User: Which surface of the antibiotic biosynthesis monooxygenase from Halobacteria does this antibody Fv cover?

Target: MIIVSNHVRIPESHAETFVQRLKTSHGIEDQPGFVELRVLRPIDADGYITMTTWESQEDYEAWKEGAAFERAHADRSAEETFAAPNEVEIHEVVVERSSD

Starting antibody: VH: QVQLVQSGAEVKKPGSSVKVSCKASGGTFDNTAVGWVRQAPGQGLEWVGSVDPDFDTTNYARKFQGRVTITADKSSNIAYMELTSLRFEDTAVYYCARREVGLGGIPPPVRDDESIVWGQGTTVTVSS VL: QSALTQPPSASGSPGQSVTISCTGTYNDPRSLALISWYQQHAGKVPKLMIFEVNKRASGVPDRFSGSKSGNTASLTVSGLQAEDEADYYCSSYDSSLGRTVFGGGTKLTVL

In silico complex, binder last:
């Protein structure tokens, strides 16, 4: 199980629109191996995170190389929408504990 | 179903401006890019530019930079393309096209033909 | 400017197969995953035939197929029919320009 964190530097003037768009955007739920999506608002951090959880790295890589990933990024000007380039980090979940 | 209806044909003189509208019905411009493509008589398809209506961000083909302005009004579901300093070679059919797009690495819903929808086209004729 | 290169024309007899190529001068291989093919009859709006390299749009016969190898996408029309005579355009996202691009078009003639 892996977590992919996409670090997004969205200007404050675009933040409400960014959150609303992600609430209404769909399609990733249908991808093989997709587990969940969380969009994180900064409290003590430099920016937002779109965080996806996948059953395996192979599932994430297959999605990333597929047309769905490319469609998500087509026809965009990152310089006009974001304050800085997006940064992606990938982590494996090696310990999971939760309250009951 | 989303449909795009464009404004009517226009005849313009060189040096003037034209503003073509593109209204969406049966859907919205949320999570979309609205592109403009033109086709001169007997020529191929040429991308003019696009706008993301959620953010009002634009991307223009270099050939049109400085002469084109593409906008969208989400409240009315109308996108516009304005082309200034018209020349004879700007005579073409101008199409708007709506494509669903993602954000922050999250794709839009995958659908067959509904991933891109074209307007019927607007003929702009530049003549003296 | 990076562009998509198509042959200006192609031809075949009824019942034959014809392949139309679409070659990028430079592209990220992932950008080619959005190759689409449009058919345009004279005086008509373009019609989406193939999207995402090899997926048929609704109502498109299975004799239209798409493929990709390296920096070249291909549209194959098998069982050629008279109504297939049209202009065909490939389209993709050009990551070097940050924009959508079209090929120059291929006029398909049915002999």
């Amino acid at each position: 199980m892996i977590i992919v964190s996409n670090h997004v530097r969205i200007p404050e003037s675009h933040a409400e629109t960014f959150v609303q768009r992600l609430k209404t955007s769909h399609g990733i739920e249908d991808q093989p191996g997709f587990v969940e999506l969380r969009v994180l608002r900064p409290i003590d951090a430099d920016g937002y995170i779109t965080m996806t959880t996948w059953e395996s790295q192979e599932d994430y890589e297959a999605w990333k190389e597929g047309a769905a990933f490319e469609r998500a990024h087509a026809d965009r000007s990152a310089e006009e929408t974001f304050a800085a380039p997006n940064e992606v980090e990938i982590h494996e979940v090696v310990v999971e504990r939760s309250s009951d | 179903q989303v449909q795009l209806v464009q404004s009517g044909a226009e005849v313009k003189k060189p040096g003037s401006s034209v503003k073509v509208s593109c209204k969406a019905s049966g859907g919205t411009f949320d999570n979309t890019a609205v592109g403009w493509v033109r086709q001169a008589p007997g020529q191929g398809l040429e991308w003019v530019g696009s706008v993301d209506p959620d953010f009002d961000t634009t991307n223009y083909a270099r050939k049109f930079q400085g002469r084109v302005t593409i906008t969208a009004d989400k409240s009315s579901n109308i996108a516009y393309m304005e082309l200034t300093s018209l020349r004879f070679e700007d005579t073409a059919v101008y199409y708007c096209a709506r494509r669903e797009v993602g954000l922050g690495g999250i794709p839009p819903p995958v659908r067959d033909d509904e991933s891109i929808v074209w307007g019927q086209g607007t003929t702009v004729t530049v003549s003296s | 400017q990076s562009a998509l290169t198509q042959p200006p024309s192609a031809s075949g007899s009824p019942g034959q197969s014809v392949t139309i190529s679409c070659t990028g001068t430079y592209n990220d291989p992932r950008s080619l995953a959005l190759i689409s093919w449009y058919q345009q009859h004279a005086g008509k709006v373009p019609k989406l035939m193939i999207f995402e390299v090899n997926k048929r749009a609704s109502g498109v016969p299975d004799r239209f197929s798409g493929s990709k190898s390296g920096n070249t996408a291909s549209l194959t029309v098998s069982g050629l029919q008279a109504e297939d005579e049209a202009d065909y355009y490939c389209s993709s996202y050009d990551s070097s320009l940050g924009r959508t691009v079209f090929g120059g078009g291929t006029k398909l003639t049915v002999l």

Expert: It covers the target's helix around Arg21, the following loop, and the stretch from Ala67 to Phe82. Heavy CDR3 reaches between them toward hydrophobic residues such as Phe18, Ile28 and Trp63, while the light chain lies along target Glu70 to Asp75. Numbering is sequential along each chain. All structures and effects on binding here are computed predictions, not measurements.

User: What does heavy proline 107 to phenylalanine do?

Expert: This CDR3 proline rests against target Ile28, Trp63 and Ala68, with a backbone hydrogen bond to Ser25. The replacement is predicted to weaken binding. No reliable pose emerges, so it is only an inference that the loop needs proline's compact, rigid ring. The starting antibody remains the reference, the best design so far, on which replacements are made.

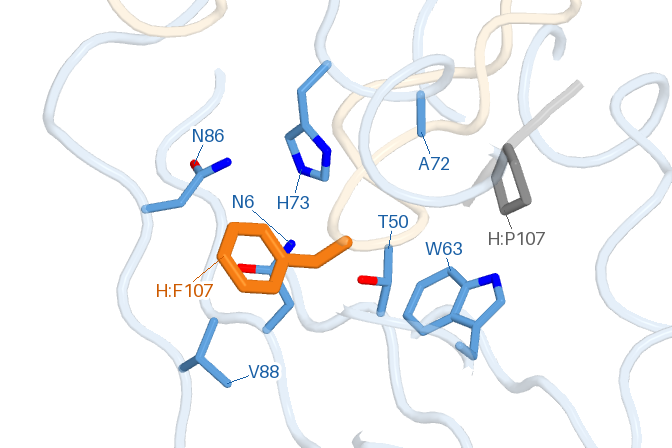
Heavy proline 107 to phenylalanine is overlaid on the earlier pose near Trp63 and His73, with the old side chain gray, the new one orange and target residues blue. Only one of the repeated predictions is pictured each time, with dashes for its possible hydrogen bonds; the text goes by what most predictions agree on, which may be fewer bonds.

User: And heavy threonine 58 to serine with light serine 31 to proline?

Expert: Heavy Thr58 makes a backbone hydrogen bond to target Glu80, and light Ser31 grazes target Glu70. Predicted binding is about the same, so neither is kept. Both new residues only brush those partners, while heavy Ile106 and Pro107 gain contact with target Ser25 and Gly27, perhaps offsetting the lost bond.

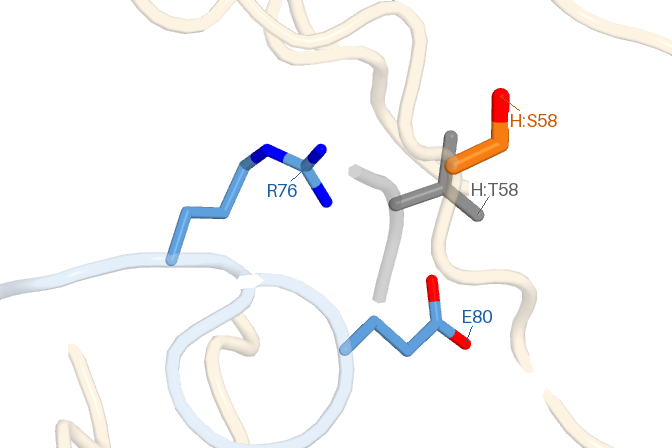
Heavy threonine 58 to serine appears with target Arg76 and Glu80.

User: What about heavy threonine 57 to serine?

Expert: This CDR2 threonine leans on target Glu80. The modelled interaction holds steady, and the reference stays. Serine only skims target Ser77 and Thr81, suggesting that the Glu80 contact contributes little.

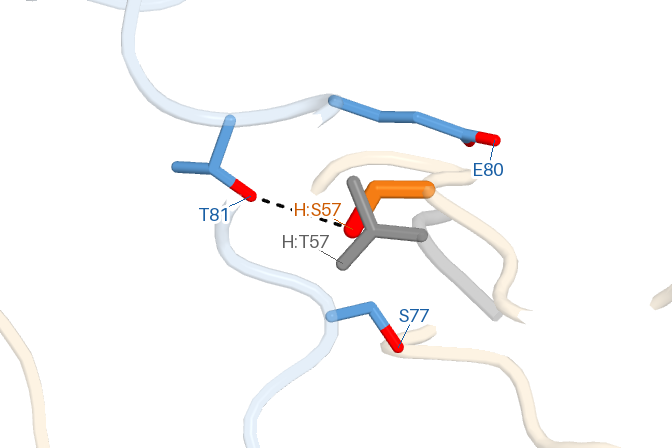
Heavy threonine 57 to serine appears with target Ser77, Glu80 and Thr81.

User: How does heavy proline 109 to alanine fare?

Expert: The proline lies against target His26. Predicted stability hardly moves, and alanine is not adopted. It touches target Ser25 instead, so this part of CDR3 seems to manage without the ring.

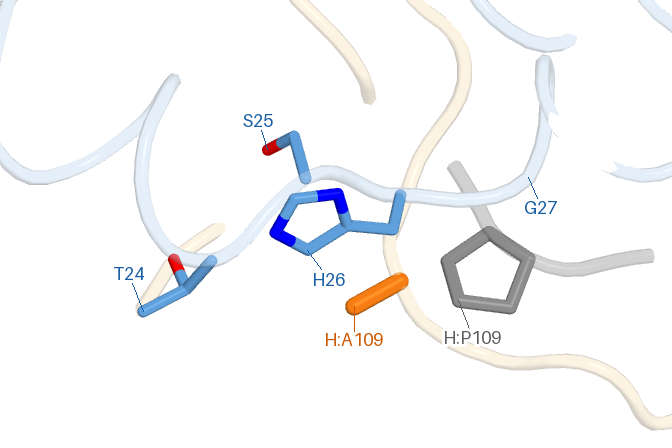
Heavy proline 109 to alanine is shown with target Ser25 and His26.

User: What happens with light tyrosine 93 to tryptophan?

Expert: This CDR3 tyrosine contacts target Ala74 and Asp75. Tryptophan is predicted to stabilize the complex, and this design becomes the reference. Its partners are the same, so the contacts do not explain the gain, though a more hydrophobic surface may suit Ala74.

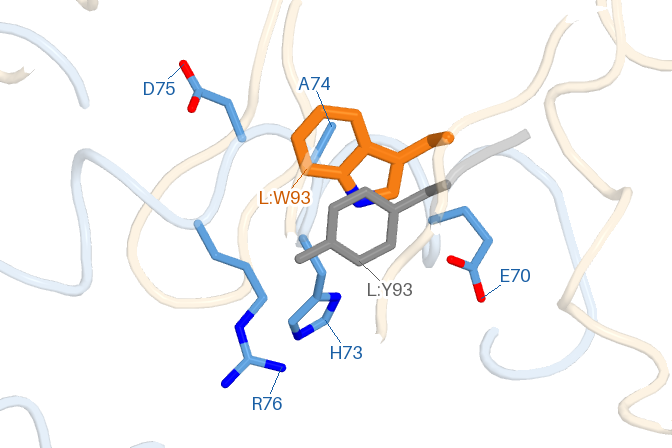
Light tyrosine 93 to tryptophan is shown with target Ala74 and Asp75.

User: And light alanine 33 to leucine?

Expert: The alanine, in CDR1, sits against target Glu70. The modelled interaction gets weaker, so alanine stays. Despite its size, leucine hardly meets Glu70; a branched, nonpolar side chain may fit poorly beside that acid.

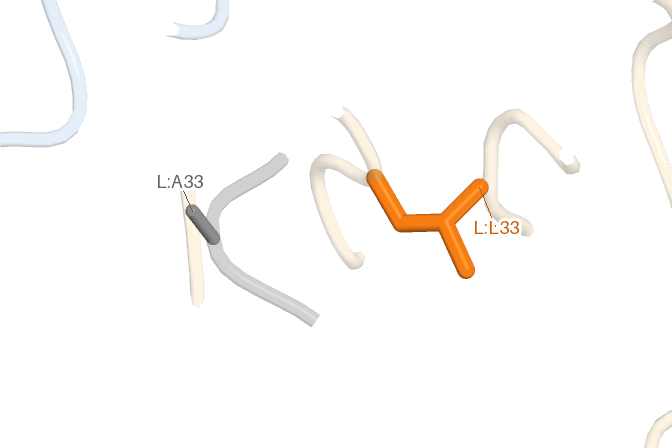
Light alanine 33 to leucine is shown with the earlier antibody overlaid on the new pose.

User: What about heavy glycine 104 to leucine with heavy proline 109 to serine?

Expert: The glycine's backbone hydrogen-bonds to target Asn6 and Thr50, and the proline touches target His26. Together the replacements are predicted to strengthen binding, and both enter the reference. Leucine nestles against target Val8, Phe18 and Phe82, while serine keeps the His26 contact. Filling a hydrophobic pocket that glycine leaves empty is the likely reason, although neither replacement is tested alone.

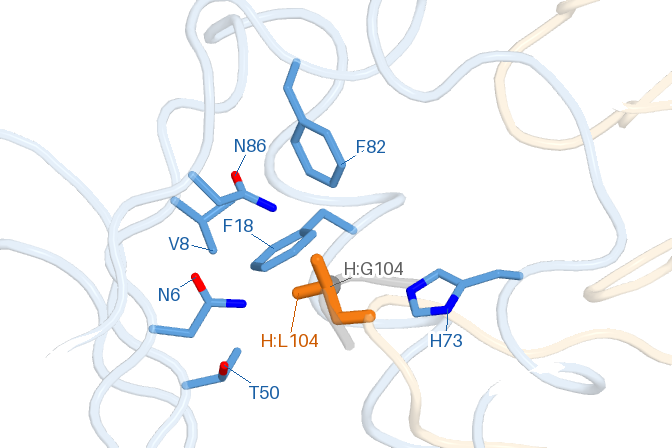
Heavy glycine 104 to leucine appears with target Val8, Phe18 and Phe82.

User: What if heavy arginine 99 to isoleucine, glycine 102 to glutamine and proline 108 to valine join light leucine 34 to lysine?

Expert: Heavy Arg99 grazes target Arg71 and Ala74. The backbones of heavy Gly102 and Pro108 bond to target Arg21 and Arg71 respectively, and light Leu34 rests on target Glu70 and Arg71. This design is predicted to destabilize the complex severely and is dropped. It cannot be placed with confidence. Replacing glycine and proline may distort the loop, and lysine may repel Arg71, but the effects cannot be separated.

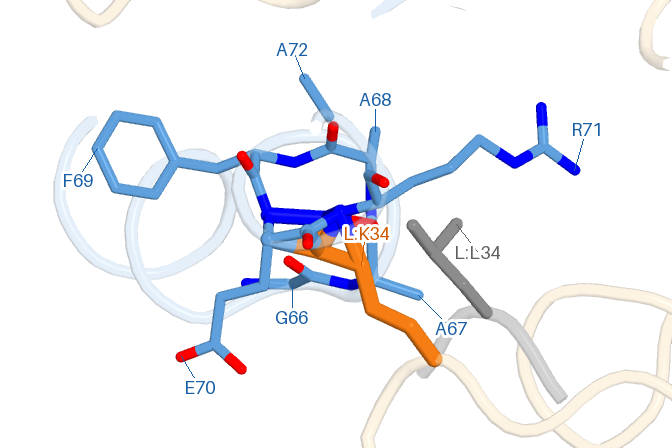
Light leucine 34 to lysine appears with target Glu70 and Arg71.

User: How about light tryptophan 93 to isoleucine?

Expert: Tryptophan covers target Ala74 and Asp75. With isoleucine the modelled interaction gets stronger, giving a new reference. Isoleucine touches only Ala74, while heavy CDR3 adjusts: Pro108 trades its backbone bond to target Arg71 for one to His26, Ser109 bonds to Arg71, and Val110 meets target Asp30. Since tryptophan and isoleucine both improve on tyrosine, hydrophobic character may matter more here than an aromatic ring.

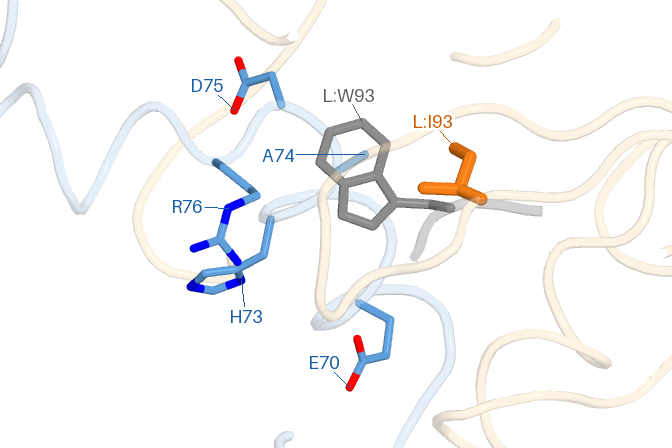
Light tryptophan 93 to isoleucine is drawn with target Ala74 and Asp75.

User: What comes of heavy asparagine 31 to arginine, glycine 105 to tryptophan, serine 109 to glutamate and aspartate 112 to asparagine?

Expert: Heavy Asn31 hydrogen-bonds to target Arg21, and the heavy Gly105 backbone to target Trp63 and His73. Heavy Ser109 and Asp112 hold target Arg71 through a backbone bond and a salt bridge. The combination is predicted to weaken binding greatly, so the reference stands. The antibody shifts, tryptophan pushes in against target Asn6, Val8 and Trp63, and heavy Leu104 loses target Phe18. Both links to Arg71 vanish. Crowding at the loop tip and lost charge pairing are plausible causes, though neither is isolated.

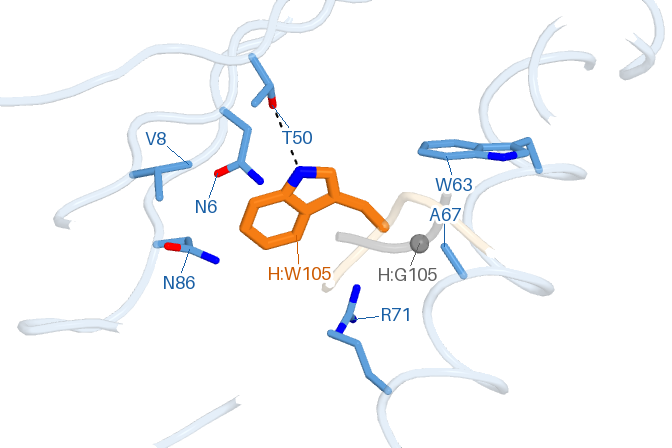
Heavy glycine 105 to tryptophan is drawn with target Asn6, Val8 and Trp63.

User: And heavy alanine 33 to serine?

Expert: This CDR1 alanine has no consistent target partner. Predicted binding is essentially unchanged, and the reference stays. Serine finds no partner either, which may be why. Elsewhere, heavy Leu104 gains target Glu79 and heavy Ser109 loses its bond to target Arg71.

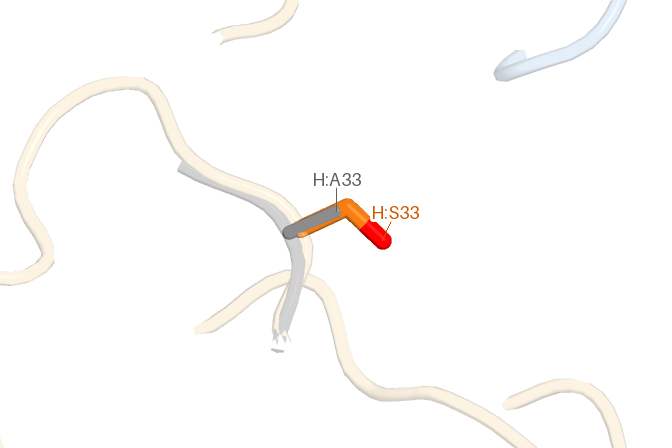
Heavy alanine 33 to serine is shown with no target residue close enough to draw.

User: What does heavy valine 110 to phenylalanine do?

Expert: Valine sits against target Asp30. The replacement is predicted to destabilize the complex and is set aside. The ring reaches target Gly27 as well as Asp30, but heavy Ser109 loses its bond to target Arg71, hinting that bulk disturbs the loop.

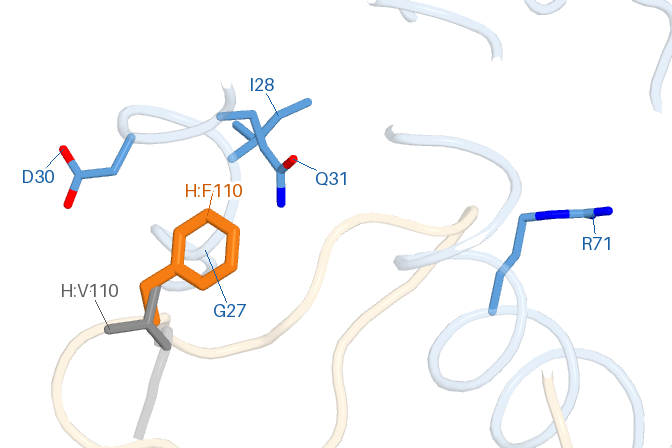
Heavy valine 110 to phenylalanine appears with target Gly27, Asp30 and Arg71.

User: And heavy valine 110 to tryptophan?

Expert: Starting from the same valine contact with target Asp30, the modelled interaction again gets weaker, so valine stays. Tryptophan keeps that contact, and light Glu52 gains one with target Ala67. These contacts leave the decline unexplained, but both aromatic results suggest that large rings fit poorly here.

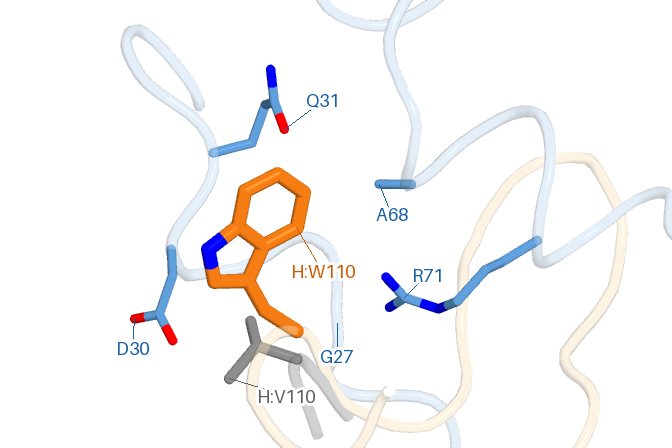
Heavy valine 110 to tryptophan appears with target Gly27, Asp30 and Gln31.

User: What about heavy threonine 32 to valine and alanine 33 to serine, with light leucine 32 to phenylalanine and isoleucine 35 to leucine?

Expert: Heavy Thr32 brushes target Arg21, and the other CDR1 residues have no lasting target contact. This design is predicted to strengthen binding and becomes the reference. Among the new residues only heavy Ser33 engages the target, hydrogen-bonding to Asp75. Heavy Thr57 and Gly102 also gain bonds to the backbones of target Ala78 and Ala72. Because that serine makes no difference alone, its companions may reposition the loops, and the credit belongs to the group.

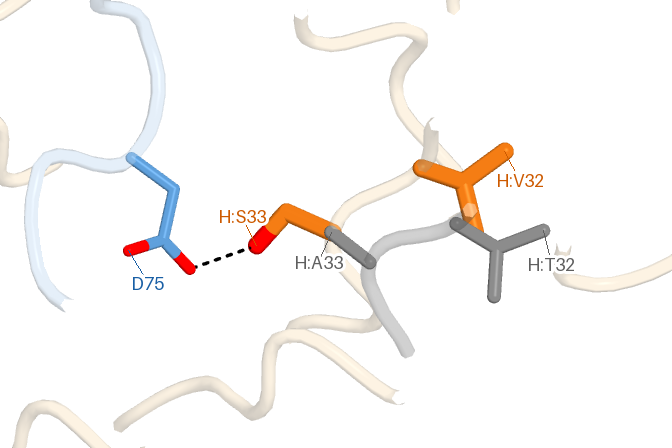
Heavy alanine 33 to serine and threonine 32 to valine are shown with target Asp75.

User: How does heavy glutamate 100 to tryptophan with light glycine 98 to valine fare?

Expert: Both CDR3 residues make only glancing contact, the glutamate with target Arg71 and Ala74, the glycine with His73 through Arg76. The modelled interaction gets much weaker, and neither is kept. Tryptophan finds no steady partner, valine presses on target Arg76, and heavy Ser33 and Ser50 lose their hydrogen bonds to target Asp75. Added bulk at either position may disrupt that polar cluster.

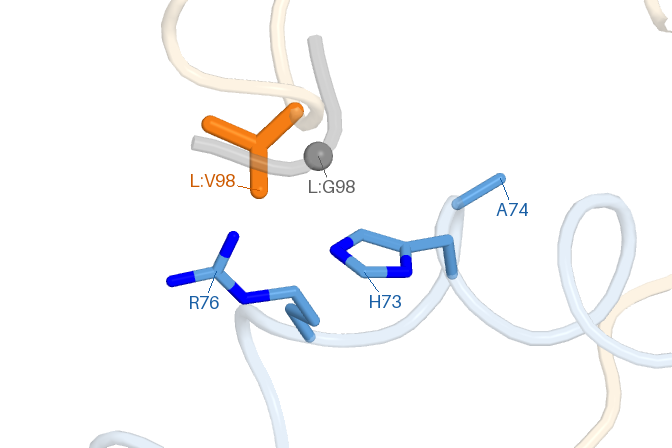
Light glycine 98 to valine is drawn with target His73, Ala74 and Arg76.

User: What happens with heavy proline 108 to histidine?

Expert: The proline's backbone pairs with that of target His26. Histidine is predicted to destabilize the complex markedly, so proline stays. The pose moves, histidine meets target Tyr60 and Lys64, and heavy Ser33 and Ser50 let go of target Asp75. Proline probably maintains a loop shape on which the wider interface depends.

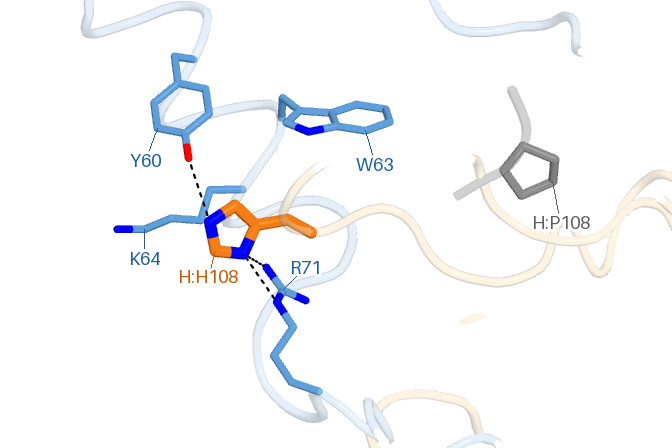
Heavy proline 108 to histidine appears with target Tyr60 and Lys64, the earlier antibody overlaid on the new pose.

User: Which design is best overall?

Expert: It is the current reference, which differs from the start by heavy Val32, Ser33, Leu104 and Ser109 and light Phe32, Leu35 and Ile93. Its modelled interaction is far stronger than the starting antibody's, and its interface is predicted with confidence.

Final antibody: VH: QVQLVQSGAEVKKPGSSVKVSCKASGGTFDNVSVGWVRQAPGQGLEWVGSVDPDFDTTNYARKFQGRVTITADKSSNIAYMELTSLRFEDTAVYYCARREVGLLGIPPSVRDDESIVWGQGTTVTVSS VL: QSALTQPPSASGSPGQSVTISCTGTYNDPRSFALLSWYQQHAGKVPKLMIFEVNKRASGVPDRFSGSKSGNTASLTVSGLQAEDEADYYCSSIDSSLGRTVFGGGTKLTVL

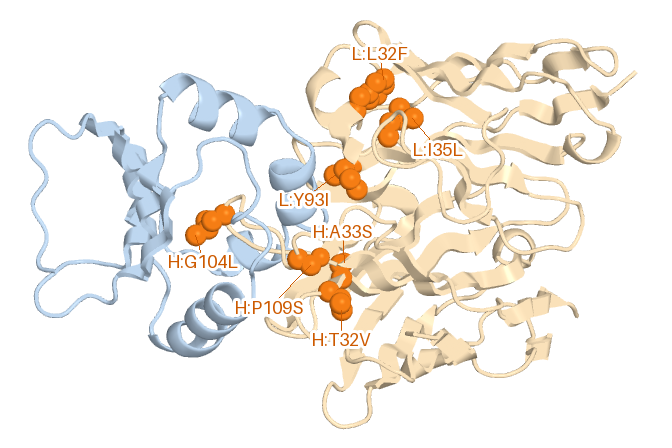
The whole final complex shows the target in pale blue, the antibody in pale orange, and side chains that differ from the start as orange spheres.

User: What does this target want from a binder?

Expert: The predictions favor a hydrophobic heavy CDR3 tip: Leu103 against target Phe18, Leu104 among target Val8, Phe18 and Phe82, and Ile106 against target Leu22, Ile28 and Leu37. Heavy Pro107 and Pro108 appear to shape that loop, while heavy Gly102 and Gly105 supply backbone hydrogen bonds.

Around the tip, they favor acidic heavy Asp52 and Asp54 facing target Arg21, acidic light Glu52 facing target Arg71, and the small hydroxyl side chains of heavy Ser33 and Ser50 facing target Asp75. Beside target Ala74, light position 93 does best with isoleucine among the residues tried. Heavy positions 57 and 109 tolerate smaller residues.

They disfavor replacing heavy Pro107 or Pro108 with bulky side chains, placing aromatic rings at heavy 110, or enlarging light Ala33 to leucine. Combinations that crowd the loop tip or break the bonds to target Asp75 also fare poorly.